The target is shikimate kinase from Bacillota.

Target sequence: MFMENTQMKNNGDTHNAYHLLLNNPQLHSSKKTLYLVGGTMGVGKTTTCQILKTKLPNSVFLDGDWCWDMHPFQVTDETKQMVMENICYQLNNFLRCSAFDNVIFCWVMHEQPIIDDLLRRLTLGSCRVTPISLVCSEQALVKRLKKDVDAGLRSPDVIERSVKRIPLYQRLNTLKIDVSELGPDEVAGLIAKL

Starting binder sequence: QTVLERLDDVAYIFGNELVAIEKSAKKGEDAKMLLKLLKIVYKDAENDIKELLKEADKEERKKIKKTRKEVKKEYKELAKEIEKSAQ

Every structure and outcome here is a computed prediction, with no measured binding data behind it.

Q: Glu5, in the binder's first helix, has no lasting contact with the target. How does Glu5Arg rate for predicted binding?

A: Neutral, most likely. Arginine finds no steady partner either, which may be why reversing the charge matters little. The starting design stays.

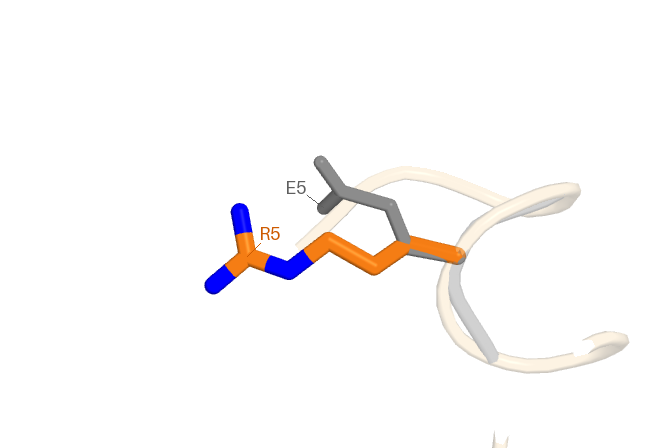
Glu5Arg, with the old binder overlaid on the new pose and no target residue near enough to draw; close-ups show old side chains in gray, new ones in orange and target residues in blue. The close-ups each come from a single predicted structure, whose polar contacts are dashed; a bond that most other predictions lack is treated as absent in the text.

Q: Binder Asn16, in the first helix, hydrogen-bonds to target His28 and, through backbone, Arg128. Is Asn16Glu predicted to improve binding, or is it a liability?

A: It's a liability. The binder repositions, and glutamate rests against target Phe2 without either bond. A longer side chain probably suits this polar site poorly. Asn16 stays.

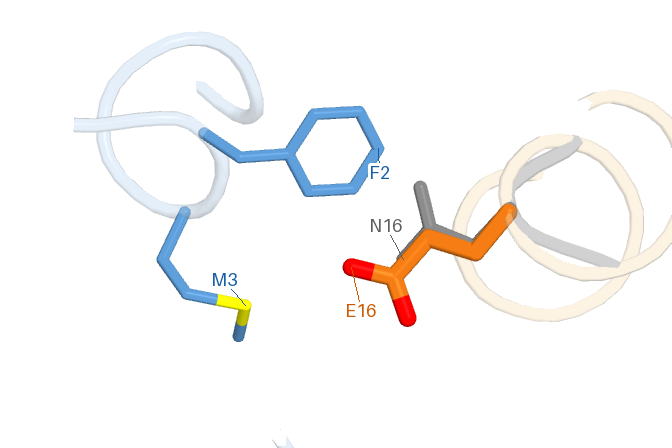
Asn16Glu near target Phe2 and Met3, with the old binder overlaid on the new pose.

Q: Binder Asp9, in the first helix, only grazes target Asn173. Up, down, or flat: predicted binding after Asp9Ala?

A: Up, by a large margin. The binder resettles with Ala9 against target Asn173. Binder Gln1 bonds to that same residue and Ile13 meets target Pro131 and Thr174, although Asn16 loses its bond to target His28. Removing a charged group that is costly to bury probably lets the helix sit closer. This becomes the best design so far.

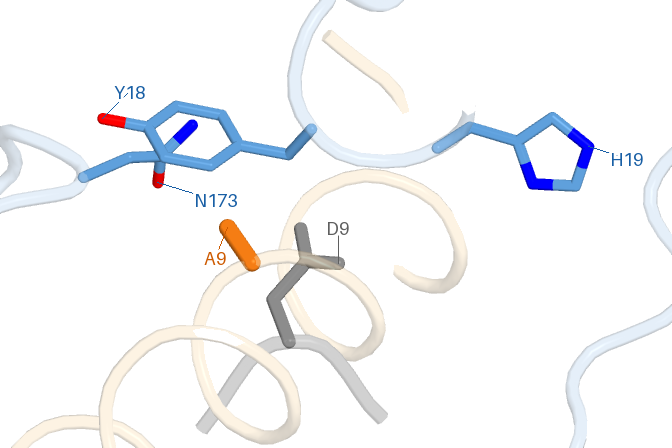
Asp9Ala with target Tyr18, His19 and Asn173.

Q: Binder Asn16 now hydrogen-bonds to target Arg128, Thr130 and the Val129 backbone. How does Asn16Gln rate for predicted binding?

A: Harmful, most likely. The binder moves, and glutamine keeps the Val129 bond but loses those to Arg128 and Thr130. Both longer replacements fare worse, suggesting that this strand suits asparagine's short reach. The edit is dropped.

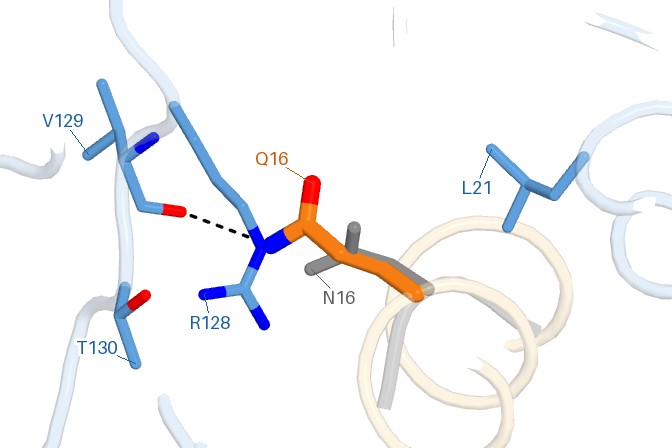
Asn16Gln with target Leu21, Arg128, Val129 and Thr130, the old binder overlaid on the new pose.

Q: Binder Leu37, in the second helix, nestles against target Leu190, Lys193 and Leu194. Should Leu37Trp improve predicted binding, or is it a liability?

A: It's a severe liability. The variant cannot be placed reliably on the target. Tryptophan is probably too bulky for a hydrophobic patch that leucine already fills, and Leu37 stays.

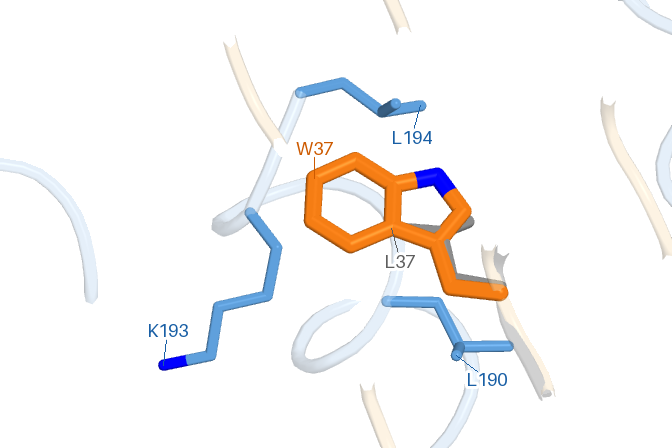
Leu37Trp overlaid on the earlier pose, with target Leu190, Lys193 and Leu194.

Q: Binder Glu55, in the second helix, forms a salt bridge with target Arg171. Up, down, or flat: predicted binding after Glu55Asn?

A: Flat. The bridge disappears, while binder Arg6 gains bonds to target Asn173 and the Leu172 backbone. The bridge may be worth little, or these bonds may offset its loss. Glu55 stays.

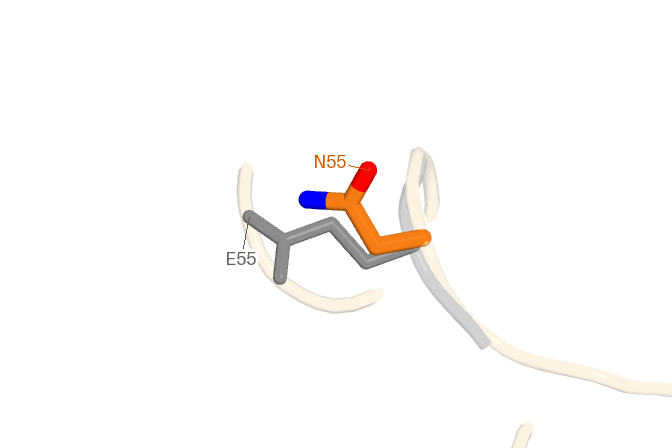
Glu55Asn, with the old binder overlaid on the new pose and no target residue near enough to draw.

Q: Binder Glu29, in the loop between the helices, lies against target Lys193 and pairs with its charge. How does Glu29Trp rate for predicted binding?

A: Very harmful, most likely. No dependable docking arrangement emerges, so the cause is uncertain, but a large, rigid ring may crowd the loop. The edit is dropped.

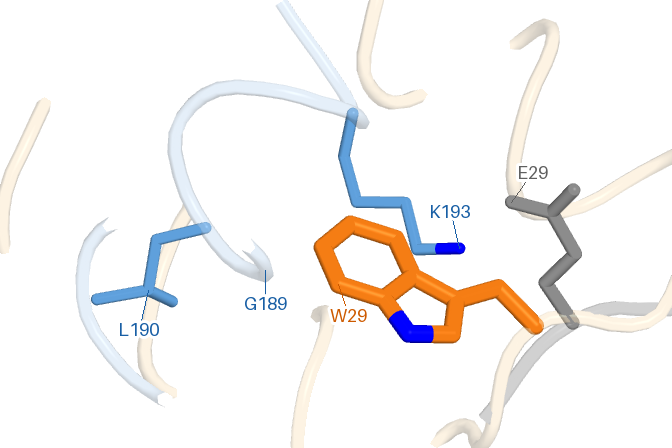
Glu29Trp overlaid on the earlier pose, with target Gly189, Leu190 and Lys193.

Q: Binder Ala20, in the first helix, touches target Leu194. Is Ala20Trp expected to improve binding, or is it a liability?

A: It's a major liability. Tryptophan reaches target Arg128 as well as Leu194, but binder Asn16 loses its bonds to target Arg128 and Val129, and Ile13 leaves target Pro131. The ring seems to wedge the helix away from the strand. Ala20 stays.

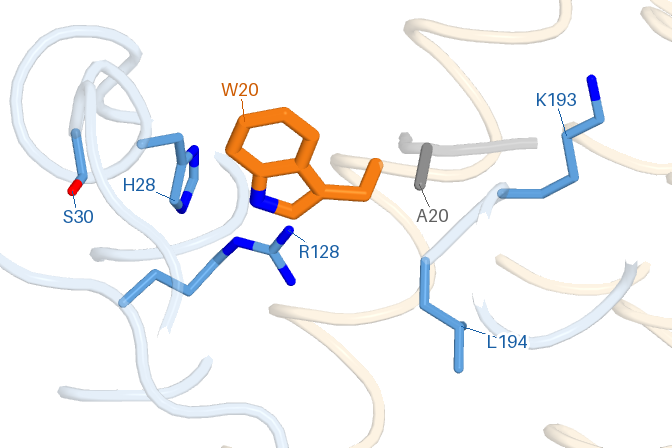
Ala20Trp with target His28, Ser30, Arg128, Lys193 and Leu194.

Q: Binder Gly15, in the first helix, makes no steady target contact. Up, down, or flat: predicted binding after Gly15Tyr?

A: Flat. The binder adjusts its position, and tyrosine lies against target Leu27 and His28, hydrogen-bonding to the histidine. There seems to be room for a ring, though the contacts don't explain the lack of gain. Gly15 stays.

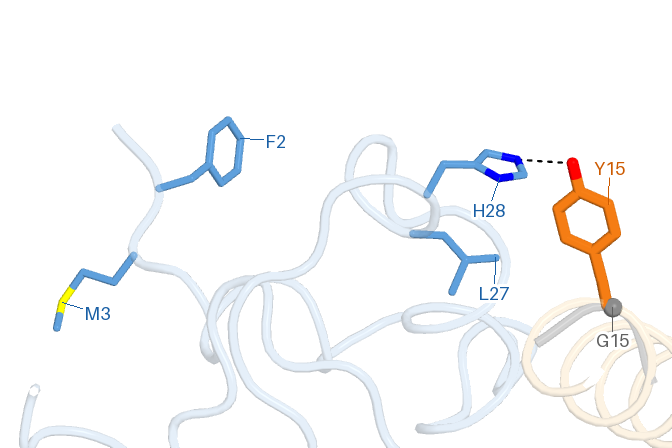
Gly15Tyr with target Phe2, Met3, Leu27 and His28.

Q: Binder Glu17, in the first helix, sits against target Leu175 and Leu194. How does Glu17Asn rate for predicted binding?

A: Beneficial, most likely, and plainly so. Asparagine keeps only the Leu194 contact, and binder Ser24 gains a bond to the backbone of target Lys193. A shorter, uncharged side chain plausibly suits these leucines better than a carboxylate. Asp9Ala/Glu17Asn becomes the best design so far.

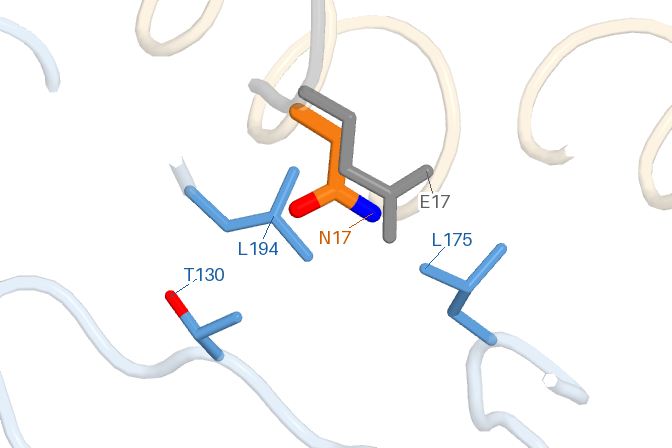
Glu17Asn with target Thr130, Leu175 and Leu194.

Q: Binder Glu29 still forms its salt bridge with target Lys193. Is Glu29Arg predicted to improve binding, or is it a liability?

A: Neither; it's neutral. Arginine holds no steady contact, but neighboring binder Asp30 takes over the bridge, which may compensate. Tryptophan's earlier cost therefore probably reflects more than a lost negative charge. Glu29 stays.

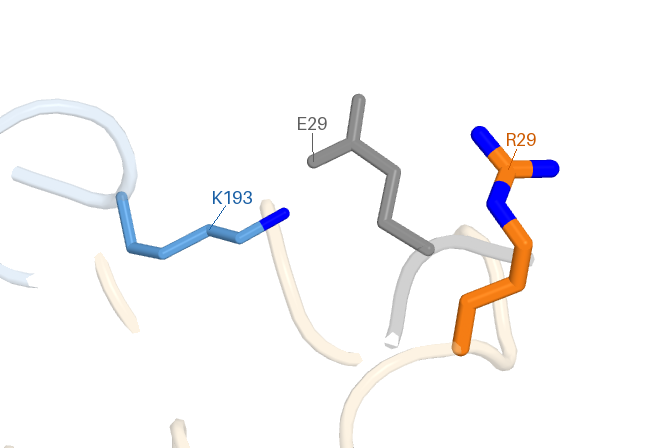
Glu29Arg with target Lys193.

Q: Binder Ile13, in the first helix, contacts target Pro131, Asn173, Thr174 and Leu175. Up, down, or flat: predicted binding after Ile13Arg?

A: Flat. In a slightly different arrangement or a substantially new one, gains appear to balance losses: arginine bonds to target Asn173 and the Thr174 backbone, but leaves Pro131 and Leu175 and approaches the positive Lys176. Binder Tyr12 and Asn16 also lose bonds to the target strand. Ile13 stays.

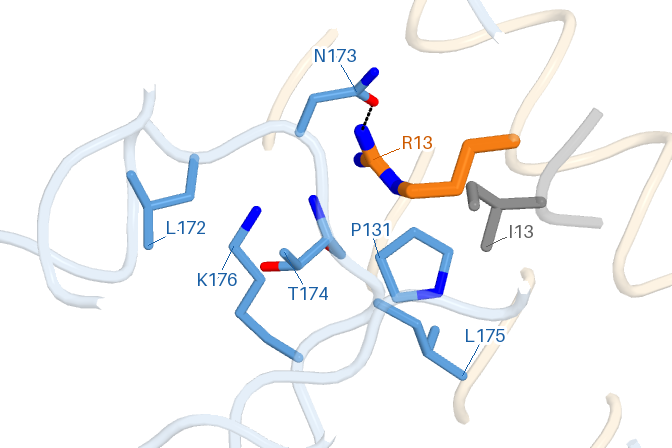
Ile13Arg with target Pro131 and Leu172 through Lys176.

Q: Binder Glu55 remains paired with target Arg171. How does Glu55Gln rate for predicted binding?

A: Neutral, most likely. Glutamine keeps the length but loses the charge and the contact. With asparagine also tolerated, this salt bridge looks dispensable. The edit is not carried forward.

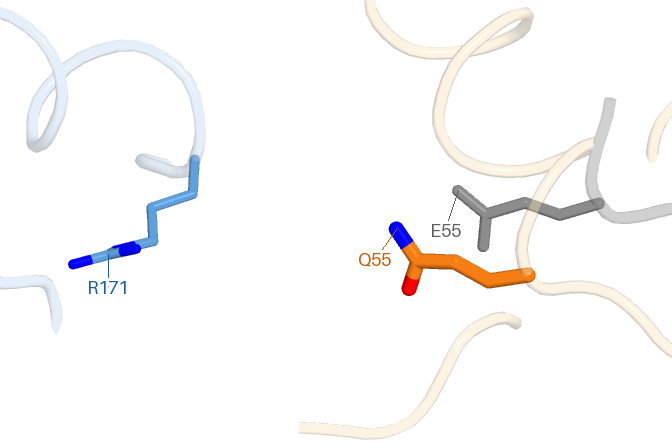
Glu55Gln with target Arg171.

Q: Binder Ser24, late in the first helix, hydrogen-bonds to the backbone of target Lys193. Should Ser24Leu improve predicted binding, or is it a liability?

A: Neither; it's neutral. Leucine cannot make that bond and leans on Lys193 instead, perhaps an even trade. Ser24 stays.

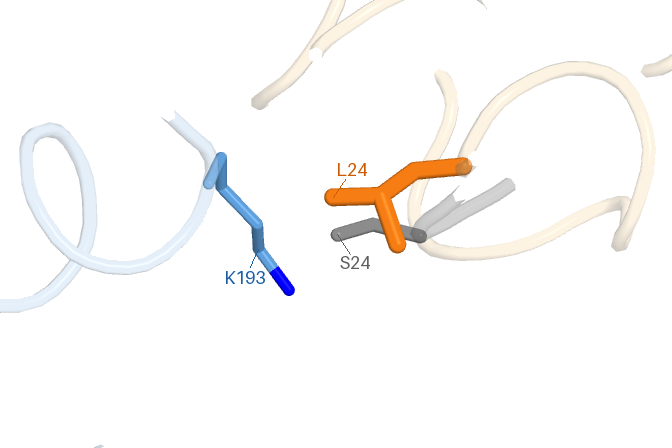
Ser24Leu with target Lys193.

Q: Binder Asn17 rests against target Leu194. Up, down, or flat: predicted binding after Asn17Ala?

A: Flat. Alanine only brushes Leu194, while binder Asp8 gains contacts with target His19 and Leu22. The earlier gain at position 17 probably comes more from removing glutamate than from adding an amide. Asn17 stays.

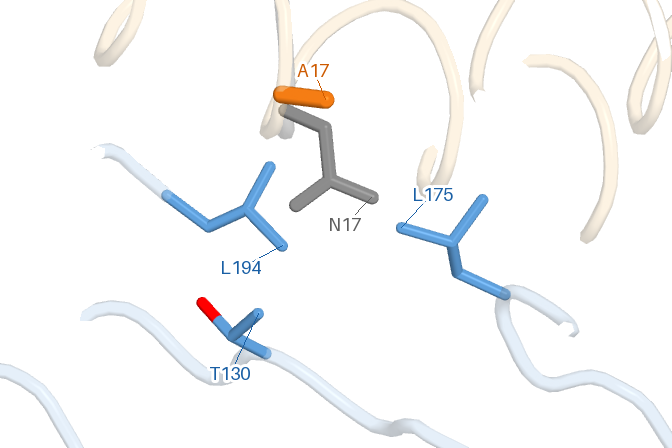
Asn17Ala with target Thr130, Leu175 and Leu194.

Q: Binder Ala20 still touches target Leu194. How does Ala20Ser rate for predicted binding?

A: Neutral, most likely. Serine keeps that contact and bonds to target Arg128, while binder Lys23 and Ser24 lose their bonds to the target backbone. Given tryptophan's result, small size seems to matter more here than polarity. Ala20 stays.

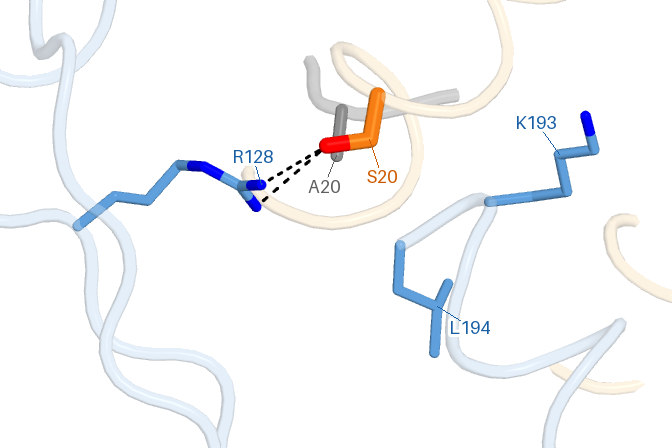
Ala20Ser with target Arg128, Lys193 and Leu194.

Q: Binder Asp44, in the second helix, touches target Leu175 and Lys176 and bonds to the lysine's backbone. Is Asp44Ser predicted to improve binding, or is it a liability?

A: Neither; it's neutral. Serine gives up Leu175 but preserves the backbone bond, suggesting that a negative charge is unnecessary here. Asp44 stays.

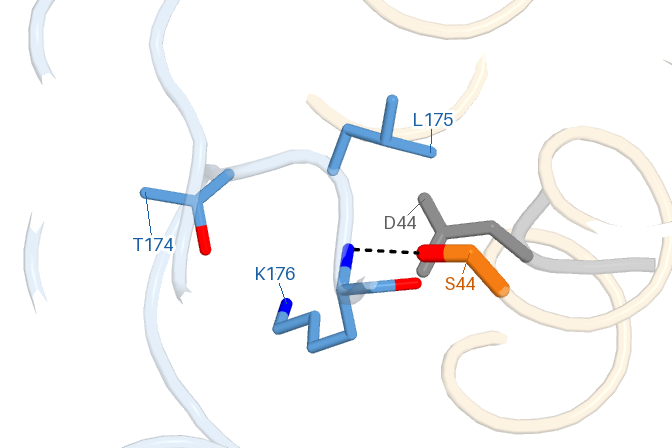
Asp44Ser with target Thr174, Leu175 and Lys176.

The best design overall is Asp9Ala/Glu17Asn, with a confidently modelled interface and far better predicted binding than the start.

Final binder sequence: QTVLERLDAVAYIFGNNLVAIEKSAKKGEDAKMLLKLLKIVYKDAENDIKELLKEADKEERKKIKKTRKEVKKEYKELAKEIEKSAQ

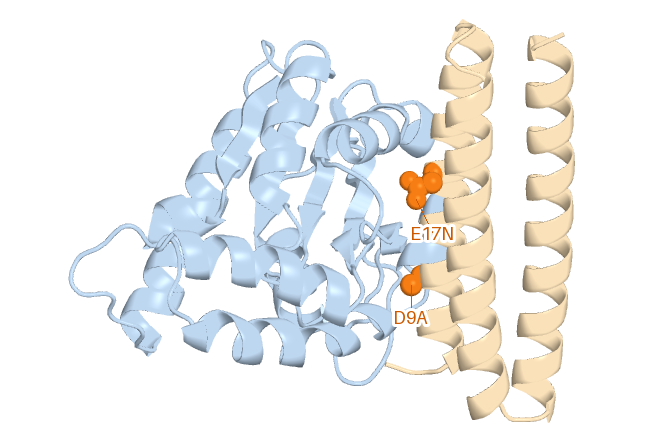
The final complex, with the target pale blue, the binder pale orange and side chains that differ from the start as orange spheres.

The predictions favor a binder whose first helix fits closely against the target: alanine at position 9 beside target Asn173, asparagine at 16 to bond with target Arg128, Val129 and Thr130, and small, uncharged residues at 17 and 20 beside target Leu194. On the second helix, they favor keeping Leu37 against target Leu190, Lys193 and Leu194.

Other contacts are more forgiving. Binder position 13 accepts isoleucine or arginine, and 44 accepts aspartate or serine to bond with the target's Lys176 backbone. Glu29 or Asp30 can pair with target Lys193, while the bridge to target Arg171 appears optional. The predictions argue against aspartate at binder position 9, glutamate at 17, longer side chains at 16, and tryptophan at 20, 29 or 37.